# Side-chain swaps in a nanobody against a Streptomyces MBL fold metallo-hydrolase

The nanobody covered a stretch of β-strands rich in leucine, valine and aromatic residues, along with neighbouring loops that carried serine, histidine and aspartate. This surface belonged to an MBL fold metallo-hydrolase from Streptomyces, and the sequence used may represent one domain of it.

Target sequence: MPPLSLTVLGTASPHPAPGRPCSGYLLRGGGAEVWVDAGPGTFAELQRHTDPSRLTAIWISHLHADHSADLLAAVYAFAYGGH

Starting nanobody: EVQLVESGGGVVQPGGSLRLSCAASGSISDRDVVAWYRQAPGKQRELVALIFGRSFIDSADSVKGRFTISRVNAKDTVYLQMNSLRPEDTALYYCYMLDRRSSSNPEYWGQGTLVTVSS

Residues are numbered sequentially along each chain, not by an antibody scheme. Every structure here, and every gain, loss or neutral result, was computed rather than measured.

In the starting model, the binder's CDR2 residues Leu50, Phe52 and Phe56 gathered around target Leu27, while CDR3 reached from target Leu6 and Tyr25 to the loop holding Ser61 and His62. A script made each variant from the running best, beginning with this design.

## L50S + F56M

Pairing L50S with F56M in CDR2 gave a large predicted loss. Binder Leu50 had rested against target Leu4, Leu6 and Leu27, and binder Phe56 had spread across target Leu4, Leu27, Arg28, Gly29, Ala32 and Val34. The variant could not be placed reliably on the target. A small, polar serine and a flexible methionine probably covered this greasy patch poorly, though their effects were not separated.

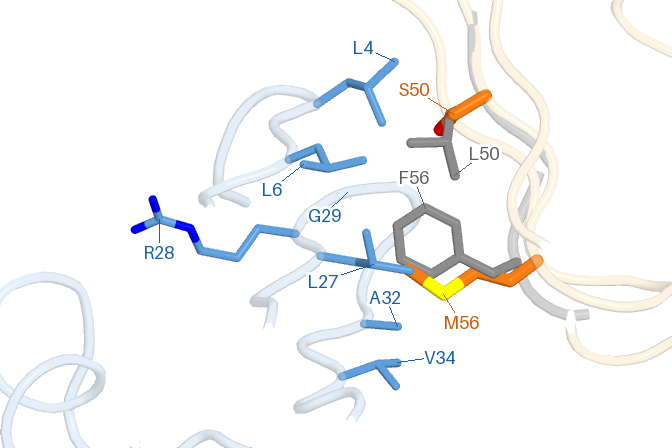
L50S + F56M laid onto the earlier pose near target Leu4, Leu6, Leu27 and Val34, with old side chains gray, new ones orange and target residues blue. Here and below, any dashes link polar atoms that lie close in one sampled model; the text follows the consensus of the predictions, so the two can differ.

## R100L + S103R

The CDR3 swaps R100L + S103R were predicted to be harmless but brought no gain. Binder Arg100 had formed a salt bridge with target Asp37 and hydrogen bonds with Ser23 and Ser61. Leucine instead lay against target Val36, Trp59 and Ser61, its backbone bonding to His62. Binder Ser103 had only grazed the target, whereas arginine there hydrogen-bonded to target His62, His64 and His67 and paired with Asp66. The new contacts may simply have offset the lost ones, and the starting design remained the running best.

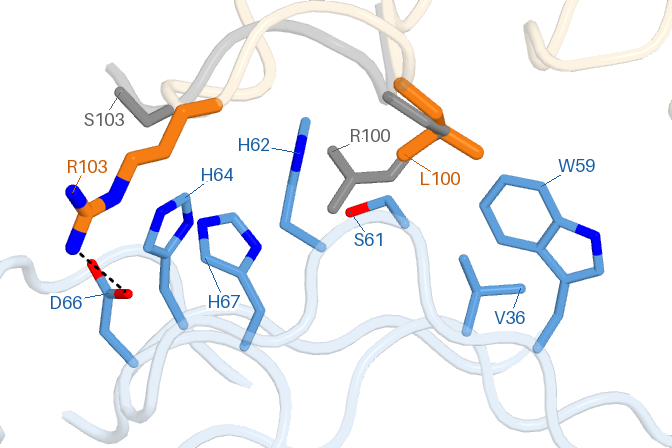
R100L + S103R with target Val36, Trp59, His62, His64, Asp66 and His67.

## D32N + S55D + R100L

With D32N + S55D + R100L, the design ranked about level with the running best and was not kept. Binder positions 32 in CDR1 and 55 in CDR2 had no lasting contact before or after. Binder Leu100 again exchanged arginine's polar bonds for nonpolar contact with target Val36 and Trp59, while binder Arg31 gained a hydrogen bond to the backbone of target Ser61. A second neutral result suggested that the salt bridge to target Asp37 was dispensable.

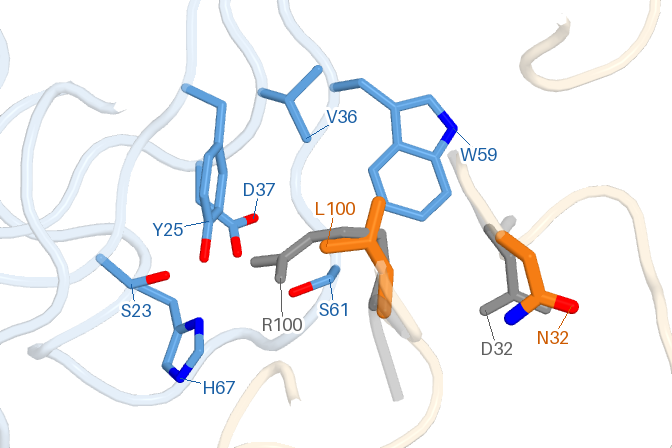
R100L and D32N, shown with target Tyr25, Val36, Asp37 and Trp59.

## F52M + D58N

F52M + D58N, both in CDR2, ranked far lower. Binder Phe52 had sat among target Leu27, Val36 and Trp59, while binder Asp58 had touched target Leu4, Gly29 and Gly30 and hydrogen-bonded to the Gly30 backbone. No dependable binding arrangement emerged afterwards. The cause could have been the missing aromatic ring, the replacement of a carboxylate by a weaker hydrogen-bond acceptor, or both.

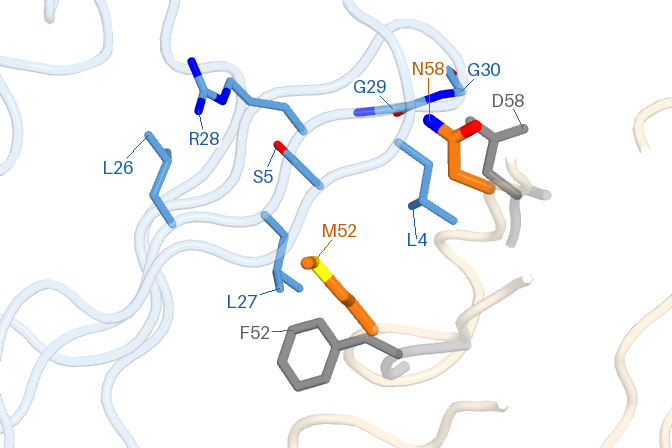
F52M + D58N overlaid on the earlier pose beside target Leu4, Leu27, Gly29 and Gly30.

## S59R + Y96A

A large predicted loss followed S59R + Y96A. Binder Ser59 in CDR2 had only brushed target Leu4, and binder Tyr96 at the base of CDR3 had leaned on target Leu6. The variant's position on the target was uncertain. Alanine probably left that leucine less covered, although a bulky, charged arginine beside the nonpolar patch may also have hurt.

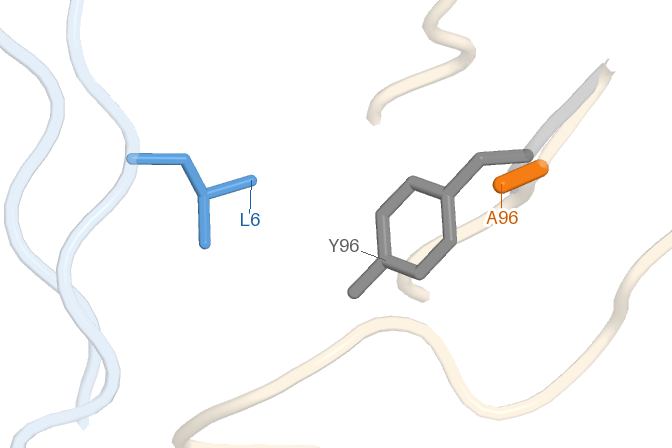
Y96A superimposed on the earlier pose next to target Leu6.

## S55I + I57R + R100P

S55I + I57R + R100P produced a predicted gain and became the running best. In CDR2, binder Ile55 reached target Trp59, where serine had made no steady contact, while position 57 stayed off the target. In CDR3, binder Pro100 gave up the salt bridge to target Asp37, settled against Tyr25, Val36 and Ser61, and made a backbone hydrogen bond to His67.

Other contacts shifted too. Binder Leu98 picked up target Leu6 and binder Ser103 bonded to target His67, while the losses included binder Phe56's contact with target Val34. Better cover of the tryptophan and a proline-stiffened loop were plausible reasons for the gain, but no single swap could take the credit.

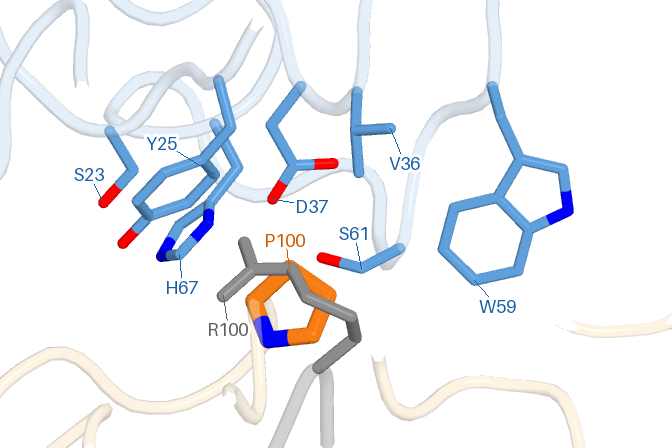
R100P among target Tyr25, Val36, Asp37, Ser61 and His67.

## E107M

On its own, E107M was predicted to be helpful, and it was carried forward. Glutamate at this CDR3 position had no stable partner on the target, whereas methionine lay against target Val8. A flexible, nonpolar side chain suited that strand residue and probably extended the hydrophobic interface.

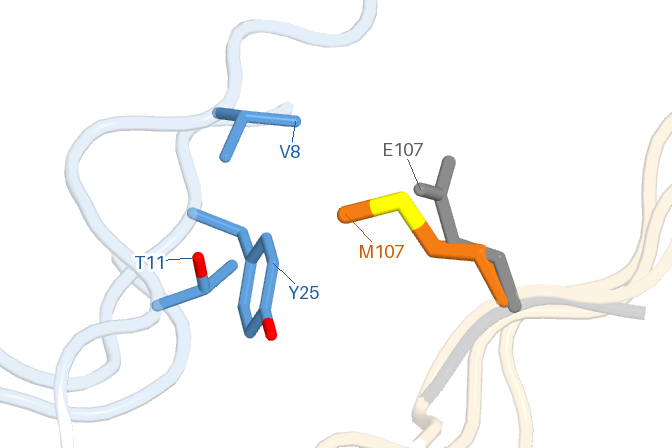
E107M near target Val8, Thr11 and Tyr25.

## R57I + P100R

Restoring two starting residues with R57I + P100R ranked far below the running best. Binder position 57 stayed out of contact either way. Binder Arg100 regained its salt bridge to target Asp37 and still touched Tyr25 and Val36, but lacked proline's backbone bond to His67. Binder Arg31, Arg101 and Ser103 also lost their respective contacts with target Trp59, Ser61 and Asp66. Proline may have held CDR3 in a shape that served its neighbours, though a contribution from position 57 could not be excluded.

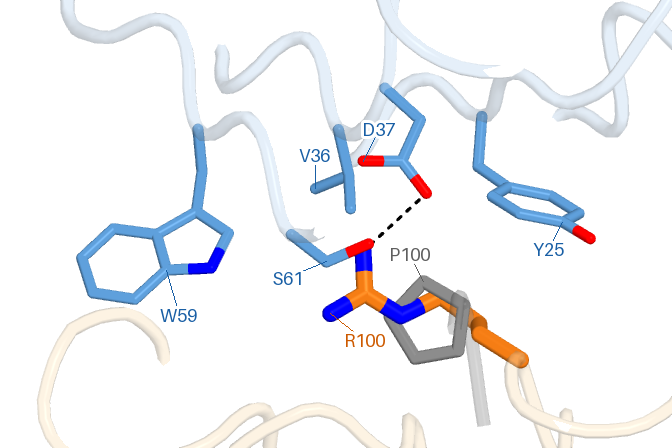
P100R with target Tyr25, Val36, Asp37, Trp59 and Ser61.

## F52L + D58Y

The CDR2 pair F52L + D58Y was predicted to be very harmful. It removed the binder's ring from target Leu27, Val36 and Trp59, and put a bulky tyrosine where aspartate had bonded to the backbone of target Gly30. No trustworthy complex was obtained, so poorer packing and crowding at the target's glycine turn remained only possible explanations.

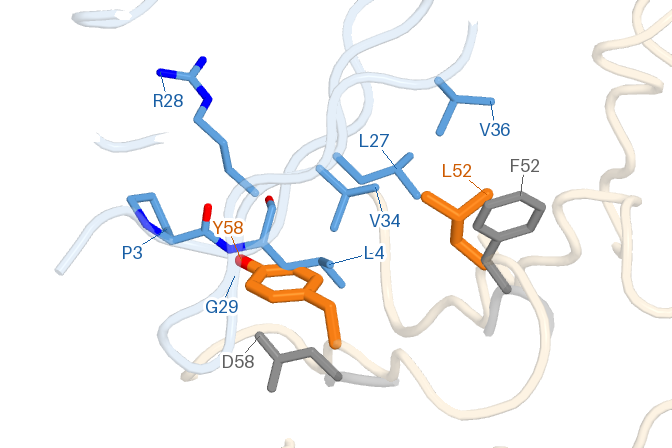
F52L + D58Y placed on the earlier pose near target Leu4, Leu27, Gly29 and Val36.

## F52L

F52L alone ranked lower than the running best. Binder Leu52 kept target Leu27 but no longer reached Val36 or Trp59, and binder Ser103 lost its bond to target Asp66. Being nonpolar was apparently not enough without the ring's reach. Because this loss was milder than the preceding one, D58Y had probably added harm of its own.

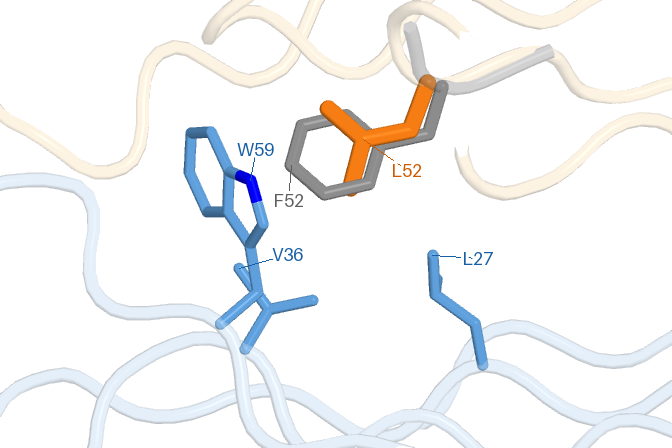
F52L beside target Leu27, Val36 and Trp59.

## F52Y

Adding a hydroxyl through F52Y gave a predicted loss. Binder Tyr52 retained the ring's contacts with target Leu27, Val36 and Trp59 and even hydrogen-bonded to the tryptophan. However, binder Arg31 came away from target Trp59, and binder Ser103 lost its bonds to target Asp66 and His67. Accommodating the hydroxyl may have cost more than its new bond returned.

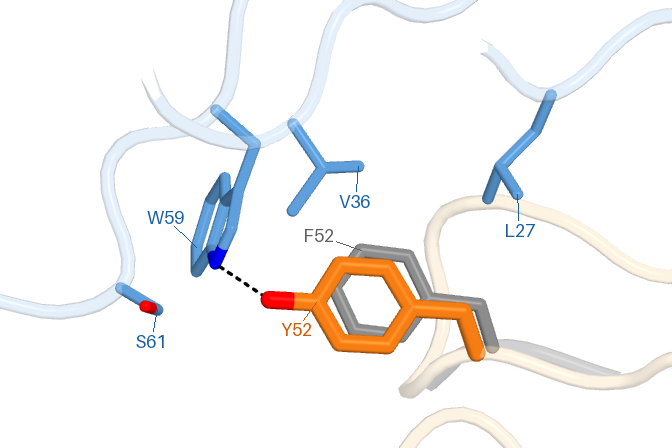
F52Y with target Leu27, Val36, Trp59 and Ser61.

## L50E

The L50E variant ranked far lower. Binder Leu50 had nestled against target Leu4, Leu6 and Leu27, and with glutamate there the nanobody found no convincing placement. Those leucine side chains offered nothing to pair with a charge, so burying a carboxylate among them was probably costly.

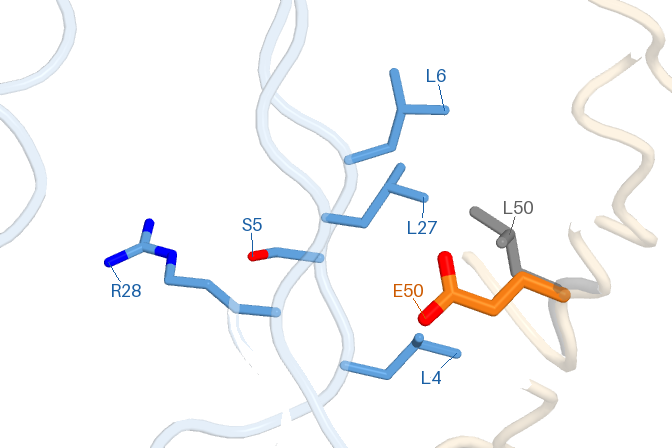
L50E laid over the earlier pose near target Leu4, Leu6 and Leu27.

## L50F

L50F brought a large predicted loss. Phenylalanine preserved the nonpolar character facing target Leu4, Leu6 and Leu27, yet the complex could not be modelled with confidence. Taken with the glutamate and serine variants, this suggested that binder position 50 needed leucine's size and shape as well as its hydrophobicity.

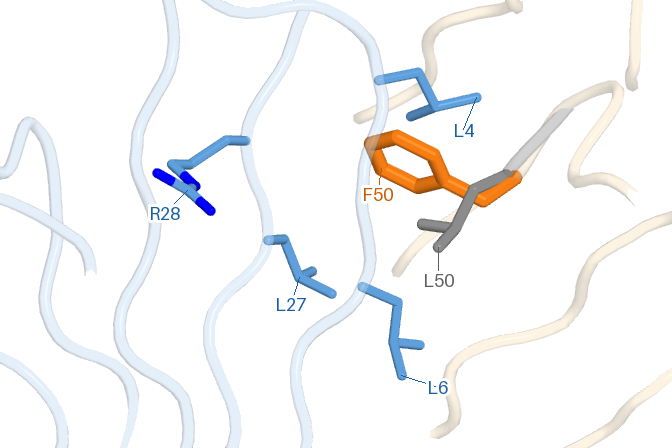
L50F set on the earlier pose beside target Leu4, Leu6, Leu27 and Arg28.

## F52Y + I55W + P106L

Together, F52Y + I55W + P106L were predicted to be strongly harmful. Binder Tyr52 again bonded to target Trp59, and binder Trp55 touched that residue as isoleucine had. In CDR3, binder Pro106 had skimmed target Thr11 and Tyr25, whereas leucine made no steady contact. Binder Arg31 and Ser103 lost the same contacts as with F52Y alone. The contacts did not explain the deeper loss, which may have reflected tryptophan's bulk or a looser loop without proline.

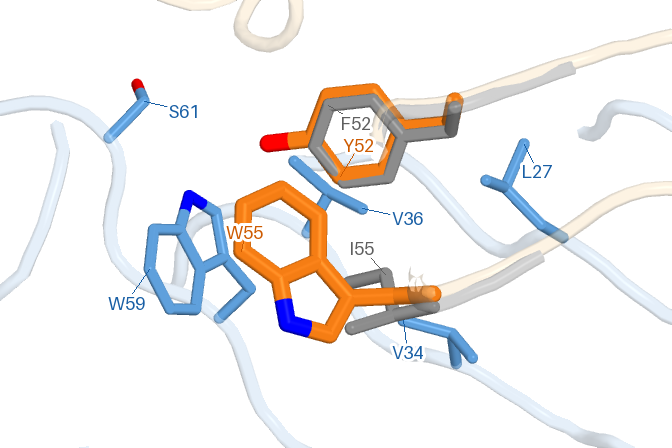
F52Y + I55W near target Leu27, Val34, Val36 and Trp59.

## L98E

The CDR3 swap L98E ranked far below the running best. Binder Leu98 had bridged target Leu6 and Tyr25, and glutamate left the binding geometry unresolved. As at binder position 50, the likely problem was a charge facing nonpolar strand residues.

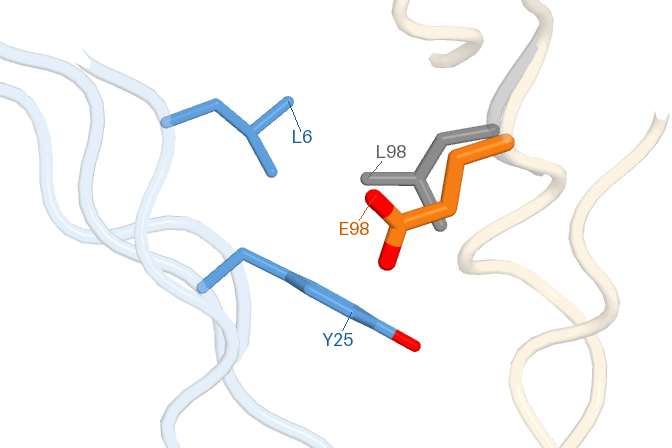
L98E overlaid on the earlier pose with target Leu6 and Tyr25.

## R54D + S104Y

R54D + S104Y ranked higher and became the running best. Neither binder position 54 in CDR2 nor 104 in CDR3 touched the target consistently, before or after. The only new contact was between binder Asp58 and target Gly30, which were already hydrogen-bonded. That left the gain largely unexplained, although a change in charge or loop shape may have acted indirectly.

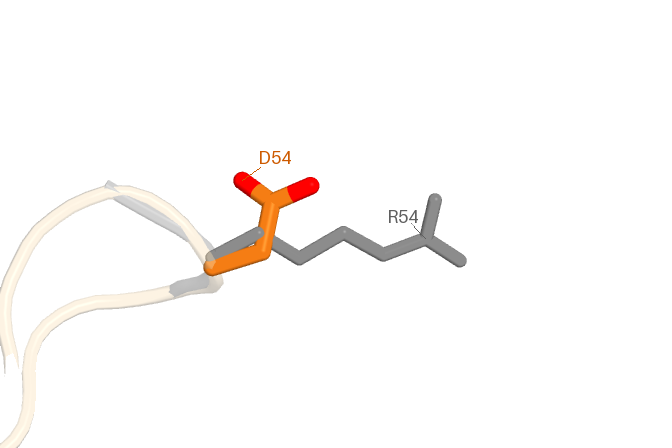
R54D, with no target residue near enough to be drawn.

## The design carrying R54D + S55I + I57R + R100P + S104Y + E107M

The best design overall carried these six swaps. It ranked far higher than the starting nanobody, and its interface was predicted with confidence.

Final nanobody: EVQLVESGGGVVQPGGSLRLSCAASGSISDRDVVAWYRQAPGKQRELVALIFGDIFRDSADSVKGRFTISRVNAKDTVYLQMNSLRPEDTALYYCYMLDPRSSYNPMYWGQGTLVTVSS

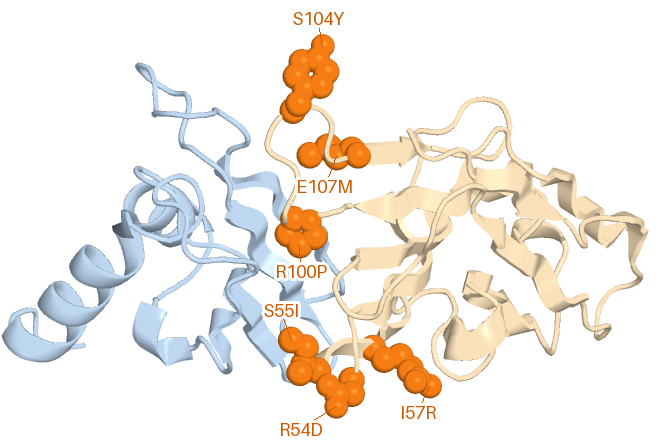
The whole final complex, with the target pale blue, the binder pale orange and side chains that differ from the start as orange spheres.

The predictions favored a closely fitted, nonpolar cover over the target's strands. At its centre were binder Leu50, on target Leu4, Leu6 and Leu27, and binder Phe52, on target Leu27, Val36 and Trp59. Even conservative swaps ranked lower at both positions. Binder Leu98 was preferred to an acid over target Leu6 and Tyr25, as was binder Met107 beside target Val8. The binder's aromatic Phe56 and Tyr96, and its Asp58 at the target's glycine turn, also seemed worth keeping, though each was changed only alongside another swap.

Around that core, the favored design placed binder Ile55 on target Trp59 and binder Pro100 against target Tyr25 and Val36, with binder Ser103 hydrogen-bonding to target Asp66 and His67. Support for the isoleucine and proline, as for the binder's non-contacting Asp54, Arg57 and Tyr104, came only from combined swaps. The predictions argued against putting charge on the target's leucine-rich patch, resizing the binder's central side chains, or accepting an extra salt bridge or hydrogen bond at the expense of the contacts around it.